Designing a helical minibinder against a DUF3127 protein

The surface covered by this binder consisted mostly of β-strands and adjoining loops, with exposed aromatic rings lying among polar and charged side chains. It belonged to a DUF3127 domain-containing protein from the Bacteroidota/Chlorobiota group.

Target sequence: MEISGKLFEIYETKQVTDKFKKREFVVEYVTNPEYPQYIKFQLTQNNCDYLDGFSKGDMINIQFDLTGRPWTNQSGETTYFTSLNAWRIQKAEGGGNGKRDQVAESSGDMGGGSDSDNDLPF

Starting binder, 67 residues in three helices: SEAAELAAFRLMVEGMIRQMAGDAPKPRRERIGIVALMLERAEYMAPGMSDAQKKEYHRVLDDYLDQ

Co-folded model of the target and the binder:
């Protein structure tokens, strides 16, 4: 799955177990300007480094797994757990950052660096 | 005994993993996701777990991740 938003909070990488580390971050996601959404994501393992070089306020694109599992205890009570596991983060102003690159594509000989974004739908 | 209680706790955690993952082997990316979910659950359970249980919980997850 994929969204774009503003990087609102960046937390430090935490070594949770001997073999598992994670890094949480919050994205300000706006579909209704009166009701911004503040969505917590996590990066796991080596993906924790993906936020190196990002700052609060950056506009980002996040590709993530929306995961969830039921768990039923011995009393028969079922709980549902959800996690947003980011596996790619990019500057959403890649066009803005890469205005030079985008202009180079648009000037033209290439007619559309429209490209591999279409073949990475997850 | 405490050892018997931790052994039962380990079996419970292994059962939770099986309930979430099923019996089929999972690729590493999926095992990481399952461990992440189990660790989110642990944060809600932490007030009811002893330090020894928290360590055993983490150990079971690390073993699963390395499968």
């Amino acid at each position: 799955m994929e969204i774009s938003g503003k990087l609102f909070e960046i937390y430090e990488t935490k070594q949770v177990t001997d073999k598992f580390k994670k890094r949480e971050f919050v994205v300000e996601y706006v579909t209704n300007p009166e009701y911004p959404q503040y969505i917590k994501f996590q990066l796991t393992q080596n993906n924790c480094d993906y936020l190196d070089g990002f700052s609060k306020g950056d506009m980002i694109n996040i590709q993530f797994d929306l995961t969830g599992r039921p768990w039923t205890n011995q009393s028969g009570e079922t709980t549902y757990f959800t996690s947003l596991n980011a596996w790619r983060i990019q500057k959403a102003e890649g066009g803005g950052n890469g205005k030079r690159d985008q202009v180079a594509e648009s000037s033209g000989d290439m007619g559309g660096g429209s490209d591999s974004d279409n073949d990475l739908p997850f | 005994s405490e050892a018997a209680e931790l052994a039962a706790f380990r079996l419970m955690v292994e059962g939770m993993i099986r309930q979430m993952a099923g019996d089929a082997p999972k690729p590493r990316r999926e095992r990481i996701g399952i461990v992440a979910l189990m660790l989110e659950r642990a944060e809600y359970m932490a007030p009811g777990m002893s330090d020894a249980q928290k360590k055993e919980y983490h150990r079971v997850l690390d073993d699963y991740l390395d499968q």

All structures and effects on binding were computational predictions, with nothing measured.

At the start, binder helix 1 lay against target R69 and W71, helix 2 crossed the strands bearing F20 and F81, and helix 3 met the target segment from V16 to K19. Each step edited the best binder so far, called the baseline, and edits were carried forward only when they improved on it.

1. Q19H with R29F was predicted to be unfavorable for binding. Binder Q19 had rested on target W71 and hydrogen-bonded to the T72 backbone, while binder R29 had formed a salt bridge with target D65. Neither replacement found a lasting partner, and other contacts disappeared too, including the salt bridge from binder E40 to target K22. The cost could not be assigned to either edit alone.

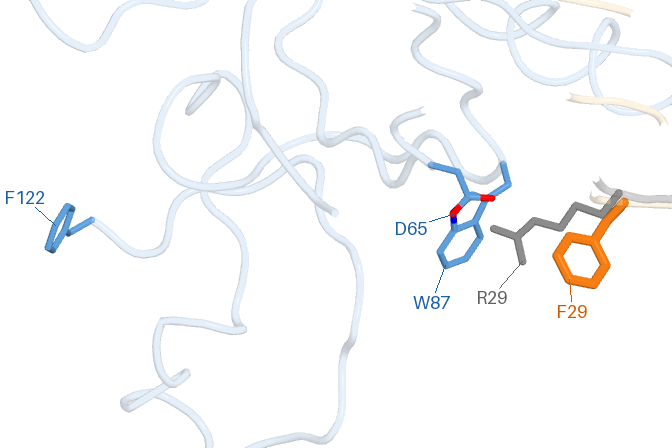
R29F near target D65, W87 and F122, with the old side chain gray, the new one orange and target residues blue. Here and below, any dashes link polar atoms that lie close in one sampled model; the description keeps to bonds found in a majority of the models.

2. I'd call R29S neutral for predicted binding. Serine gave up the salt bridge to target D65, and binder E43 also lost its pairing with target K22. Exposed salt bridges often contribute little because water competes for both charges, which may have applied here. The starting design remained the baseline.

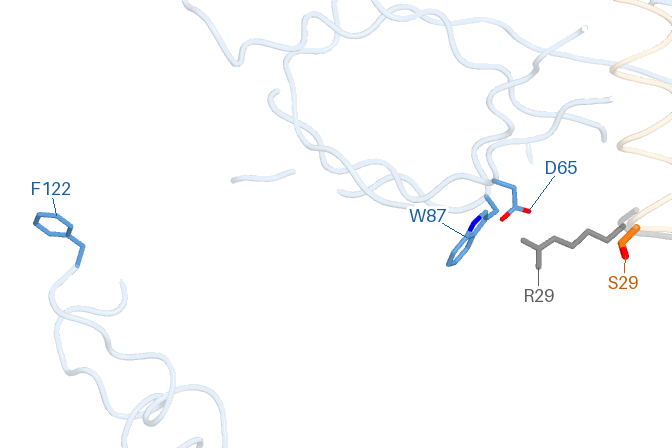
R29S, shown with target D65, W87 and F122.

3. For A42G, no effect on affinity was expected. Neither alanine nor glycine at this helix 2 position held a contact with the target. Glycine usually makes a helix less stable, but no penalty was apparent, and the baseline stood.

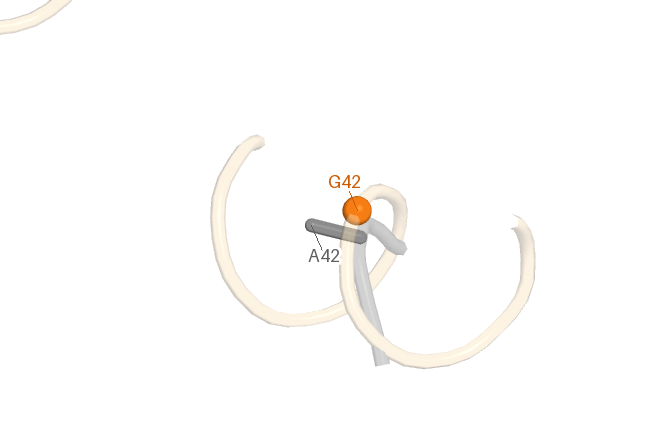
A42G, with no target residue near enough to be drawn.

4. With E40Q and A42G in place, modelled binding was stronger than for the baseline. Binder E40 had paired with target K22 but also sat near the negative charge of target E24. Neutral glutamine instead hydrogen-bonded to the target T82 backbone, while G42 stayed out of contact and binder Q19 came off target W71. Since A42G alone had been neutral, the likelier explanation lay at position 40, in the relief of repulsion and the new hydrogen bond. Both edits entered the baseline.

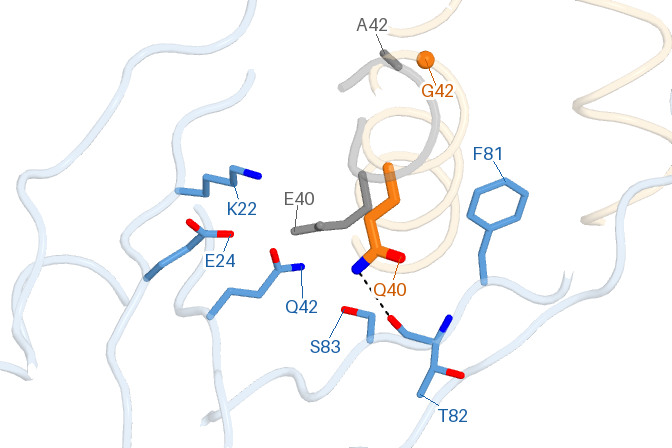
E40Q and A42G, with target residues including K22, E24, F81 and T82.

5. The computed effect of L37T on binding was detrimental. From the middle of helix 2, leucine had spanned target G68, R69, F81 and S83, whereas threonine reached only F81. A shorter, more polar side chain probably covered this patch across two strands less well, and L37 stayed.

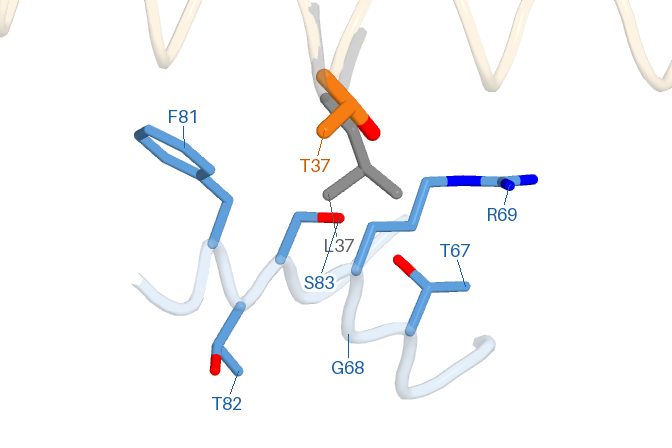
L37T among target T67, G68, R69, F81, T82 and S83.

6. L37V was strongly unfavorable in the prediction. Of leucine's four target partners, valine retained just R69, so hydrophobic character alone did not seem sufficient. Valine and threonine both branch at the β-carbon, reach less far than leucine and suit helices less well, which could explain why neither served here.

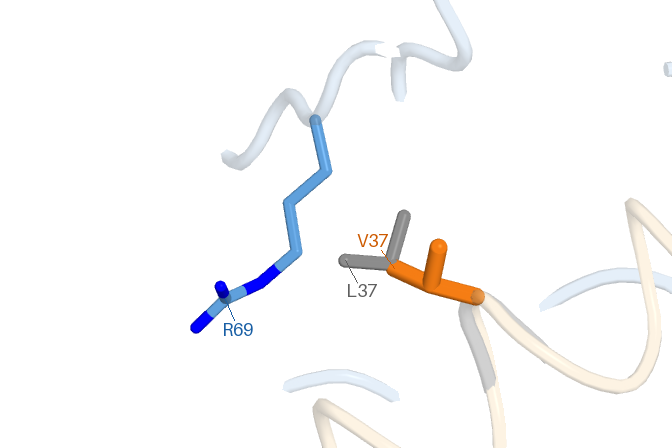
L37V beside target R69, with the old binder laid onto the new pose.

7. I'd call G33L with Y44L a loser for modelled binding. Binder G33 had only grazed target N85, and leucine there settled against both T67 and N85. Meanwhile, binder Y44 had covered target T79 and F81, and its replacement kept only F81. Losing the ring or adding bulk at position 33 might have been responsible, but the pair did not separate these possibilities. Neither edit was kept.

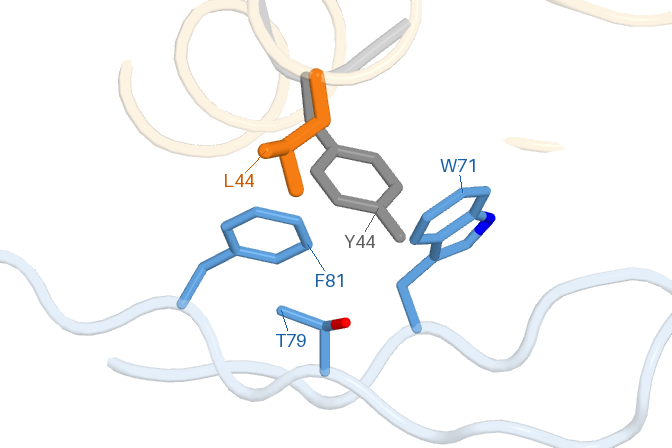
Y44L near target W71, T79 and F81, with the old binder laid onto the new pose.

8. The expected effect of M20L on affinity was detrimental. Both residues lay against target R69 and hydrogen-bonded to it through their own backbone, so the contacts did not explain the difference. Methionine's flexible, unbranched chain may simply have fitted better, and it was retained.

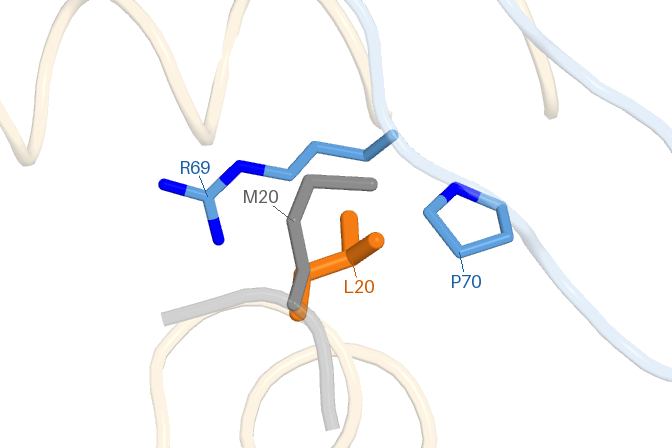
M20L beside target R69 and P70.

9. With R41K in place, predicted binding was about the same as for the baseline. Lysine leaned on target W71 and F81 as arginine had, suggesting that their shared hydrocarbon stem mattered more than the particular charged tip. Elsewhere, binder Q19 regained target W71 and binder I32 lost target T44. The baseline kept R41.

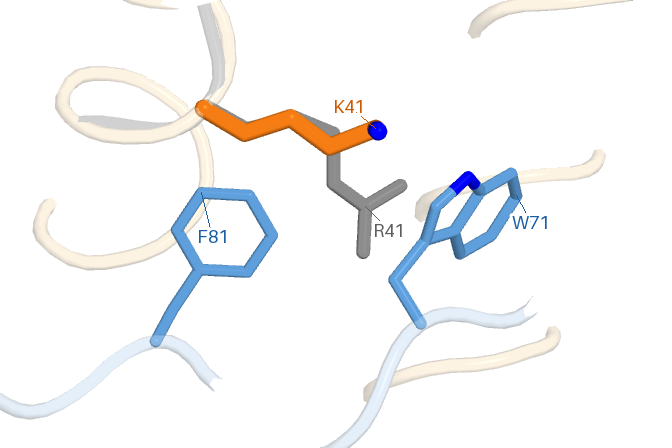
R41K against target W71 and F81, with the old binder laid onto the new pose.

10. The effect of Q40V with Y44F on computed binding was severely detrimental. Valine could not supply glutamine's hydrogen bond to the target T82 backbone and only brushed F81 and T82. Phenylalanine, lacking tyrosine's hydroxyl, held target T79 but lost F81. The binder also shifted, and its I32 left target T44. Either edit could have prompted this rearrangement, and both were dropped.

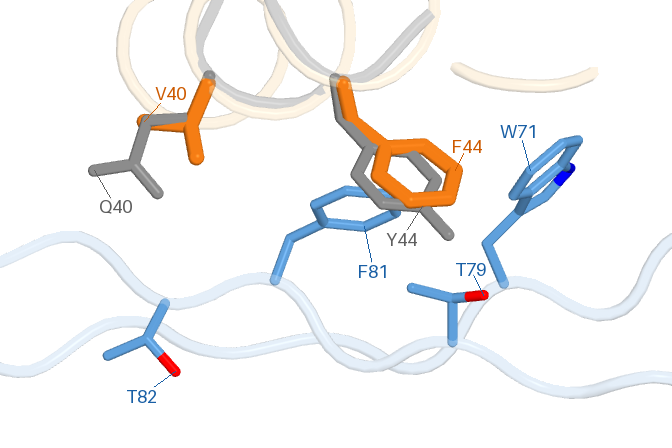
Y44F and Q40V near target W71, T79, F81 and T82, with the old binder laid onto the new pose.

11. D62H was predicted to be highly unfavorable. On helix 3, aspartate had hydrogen-bonded to target T17 and the D18 backbone and rested against K19, despite the nearby negative charge of D18. The histidine variant could not be placed reliably on the target, so its contacts were unknown. A bulky, mostly neutral ring was plausibly a poor substitute for a compact carboxylate at this loop.

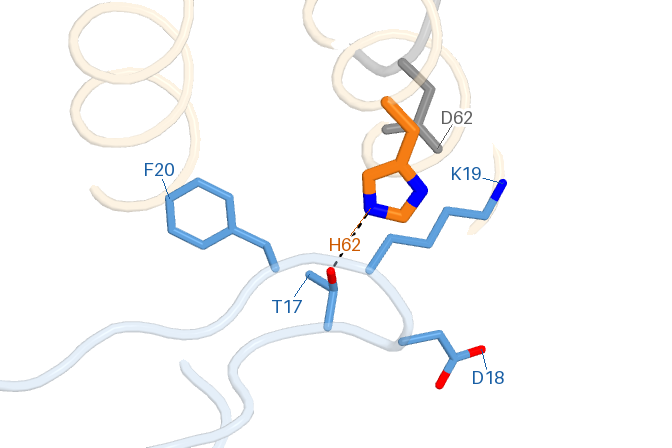
D62H, shown with target T17, D18, K19 and F20.

12. I'd count Q19I as a loss for predicted binding. Glutamine had no persistent target contact in this baseline, whereas isoleucine's backbone hydrogen-bonded to target R69. Binder Q40 also gained target F81, but binder L37 lost its packing against R69. That loss may have outweighed the gains, and Q19 stayed.

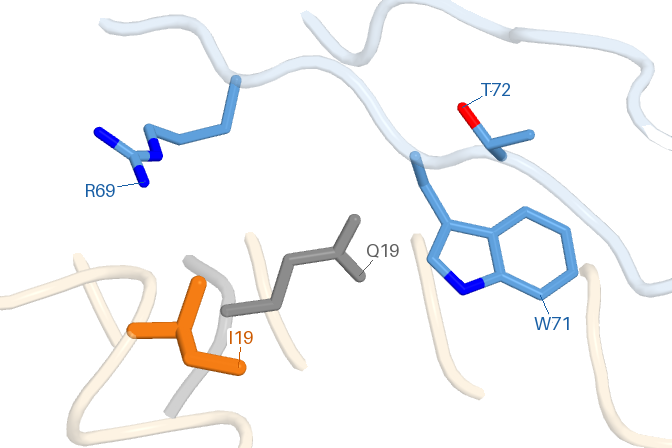
Q19I near target R69, W71 and T72.

13. For I32T with H58Y, the expected effect on affinity was detrimental. Binder I32 had sat against target T44 and Q45, while threonine merely skimmed these and F20. At binder position 58, both rings touched target T17. The contacts pointed toward reduced packing at position 32, although neither edit was tested alone. The baseline was unchanged.

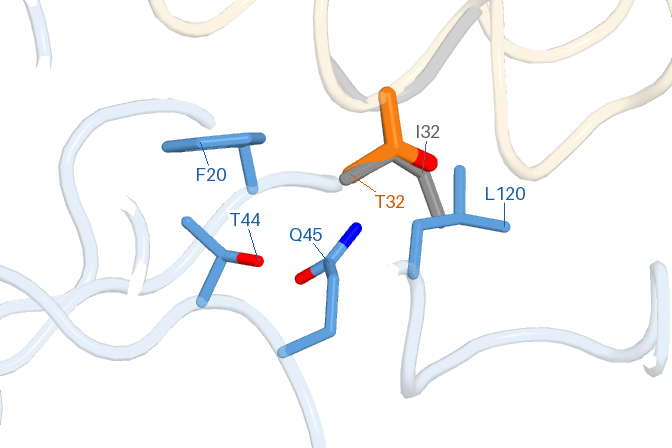
I32T near target F20, T44, Q45 and L120, with the old binder laid onto the new pose.

14. With M20V and I32V in place, modelled binding was weaker than for the baseline. Binder V20 preserved the packing and backbone hydrogen bond with target R69, binder V32 still met target T44 and Q45, and binder L39 gained target T17. The contacts thus offered no clear cause, though both edits shortened a hydrophobic side chain. Neither was carried forward.

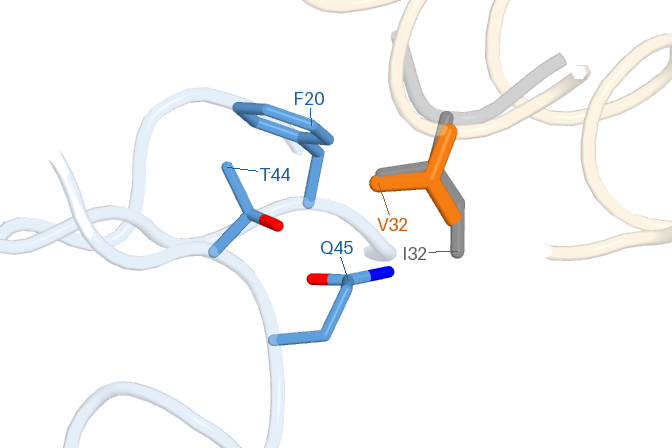
I32V beside target F20, T44 and Q45.

15. The computed effect of R41L on binding was favorable. Leucine kept the contacts with target W71 and F81. Around it, binder Q19 recovered target W71 and its hydrogen bond to the T72 backbone, and binder Q40 picked up target F81. Given that arginine and lysine had performed alike, these rings seemed to want a hydrocarbon surface, preferably with no charge attached. L41 joined the baseline.

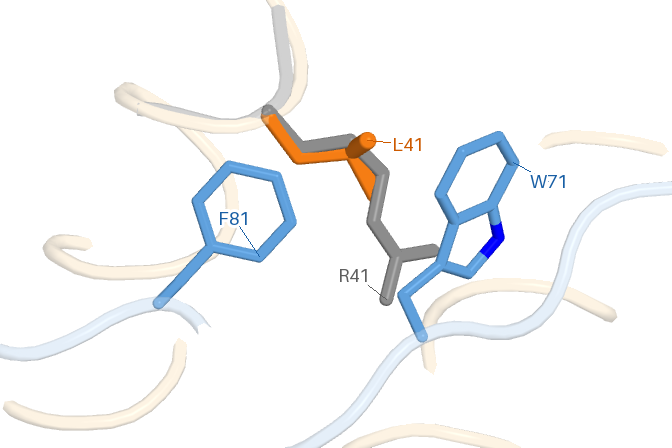
R41L against target W71 and F81, with the old binder laid onto the new pose.

16. D62N came out as strongly unfavorable for predicted binding. Aspartate had been hydrogen-bonding to target T17 and the backbones of both D18 and K19, and with asparagine no dependable binding arrangement emerged. Asparagine is nearly the same size, so bulk alone could not account for both this result and D62H. The loop probably needed the charged carboxylate, with its two hydrogen-bond-accepting oxygens, and D62 remained.

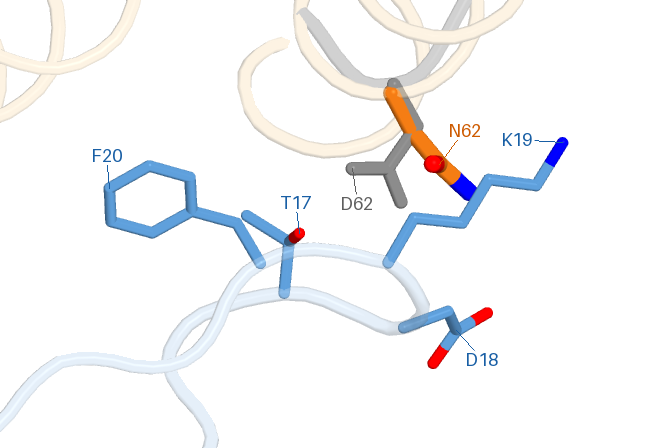
D62N near target T17, D18, K19 and F20, with the variant laid onto the earlier design's pose.

17. I'd call R29S, made on this later baseline, a winner for predicted binding. Arginine had paired with target D65 and now also touched N118 and D119 in the target's tail, while serine held no contact. Lost contacts did not by themselves explain a gain, but the smaller residue may have left more room for the tail. Arginine had lacked those tail contacts in step 2, where the same edit was neutral. This time S29 was carried forward.

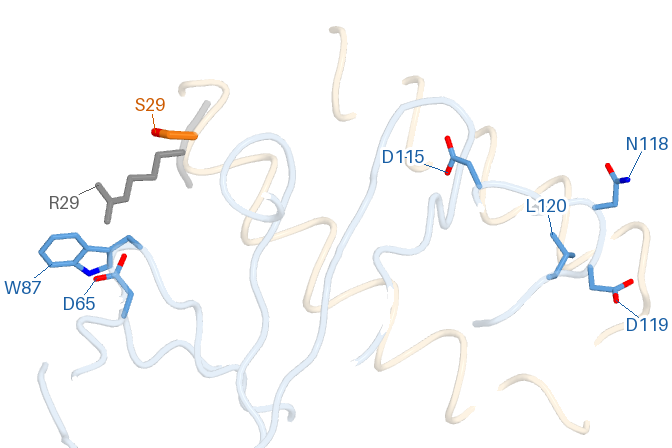
R29S, with target residues including D65, W87, N118 and D119.

18. The expected effect of M20V on affinity was severely detrimental. Methionine had been lying against both target R69 and F81, with its backbone hydrogen-bonded to R69, and the valine variant had no trustworthy placement. The penalty exceeded that of step 14, where the baseline differed and I32V came along. Together with M20L, this suggested a preference for a long, unbranched side chain, and M20 stayed.

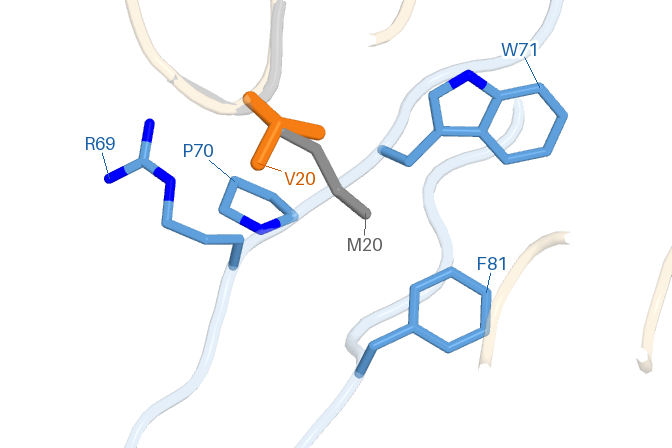
M20V near target R69, P70, W71 and F81, with the variant laid onto the earlier design's pose.

The best design was the baseline from step 17, carrying R29S, E40Q, R41L and A42G. Its predicted binding was far better than that of the starting design, and its interface was modelled with confidence.

Final sequence: SEAAELAAFRLMVEGMIRQMAGDAPKPRSERIGIVALMLQLGEYMAPGMSDAQKKEYHRVLDDYLDQ

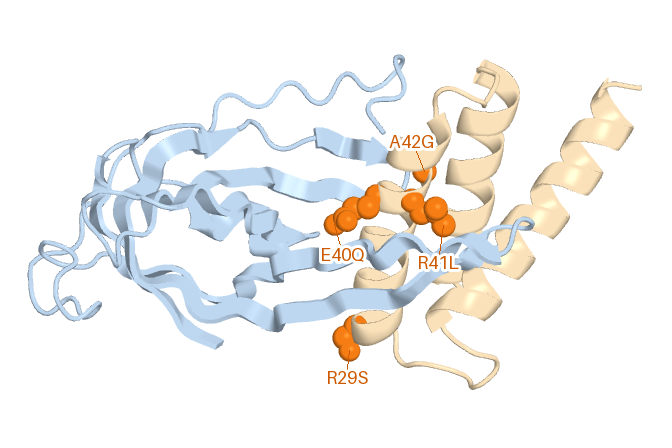
The whole final complex, with the target pale blue, the binder pale orange and side chains that differ from the start as orange spheres.

Overall, the predictions favored hydrophobic cover over target R69, W71 and F81, supplied by a long methionine at binder position 20 and leucines at 37 and 41. They favored neutral glutamine at 40 for the target T82 backbone, and aspartate at 62 for target T17 to K19. Binder Q19 was better kept, as were I32 and Y44, although the evidence for those two came only from paired edits. A small serine at 29 helped in the later design, where target F122 in the tail lay against binder E43, M49, K54, Y57 and H58. The edits to avoid were short β-branched residues at 20 or 37, leucine at 20, and loss of the carboxylate at 62, while positions 40 and 41 appeared better off without their original charges.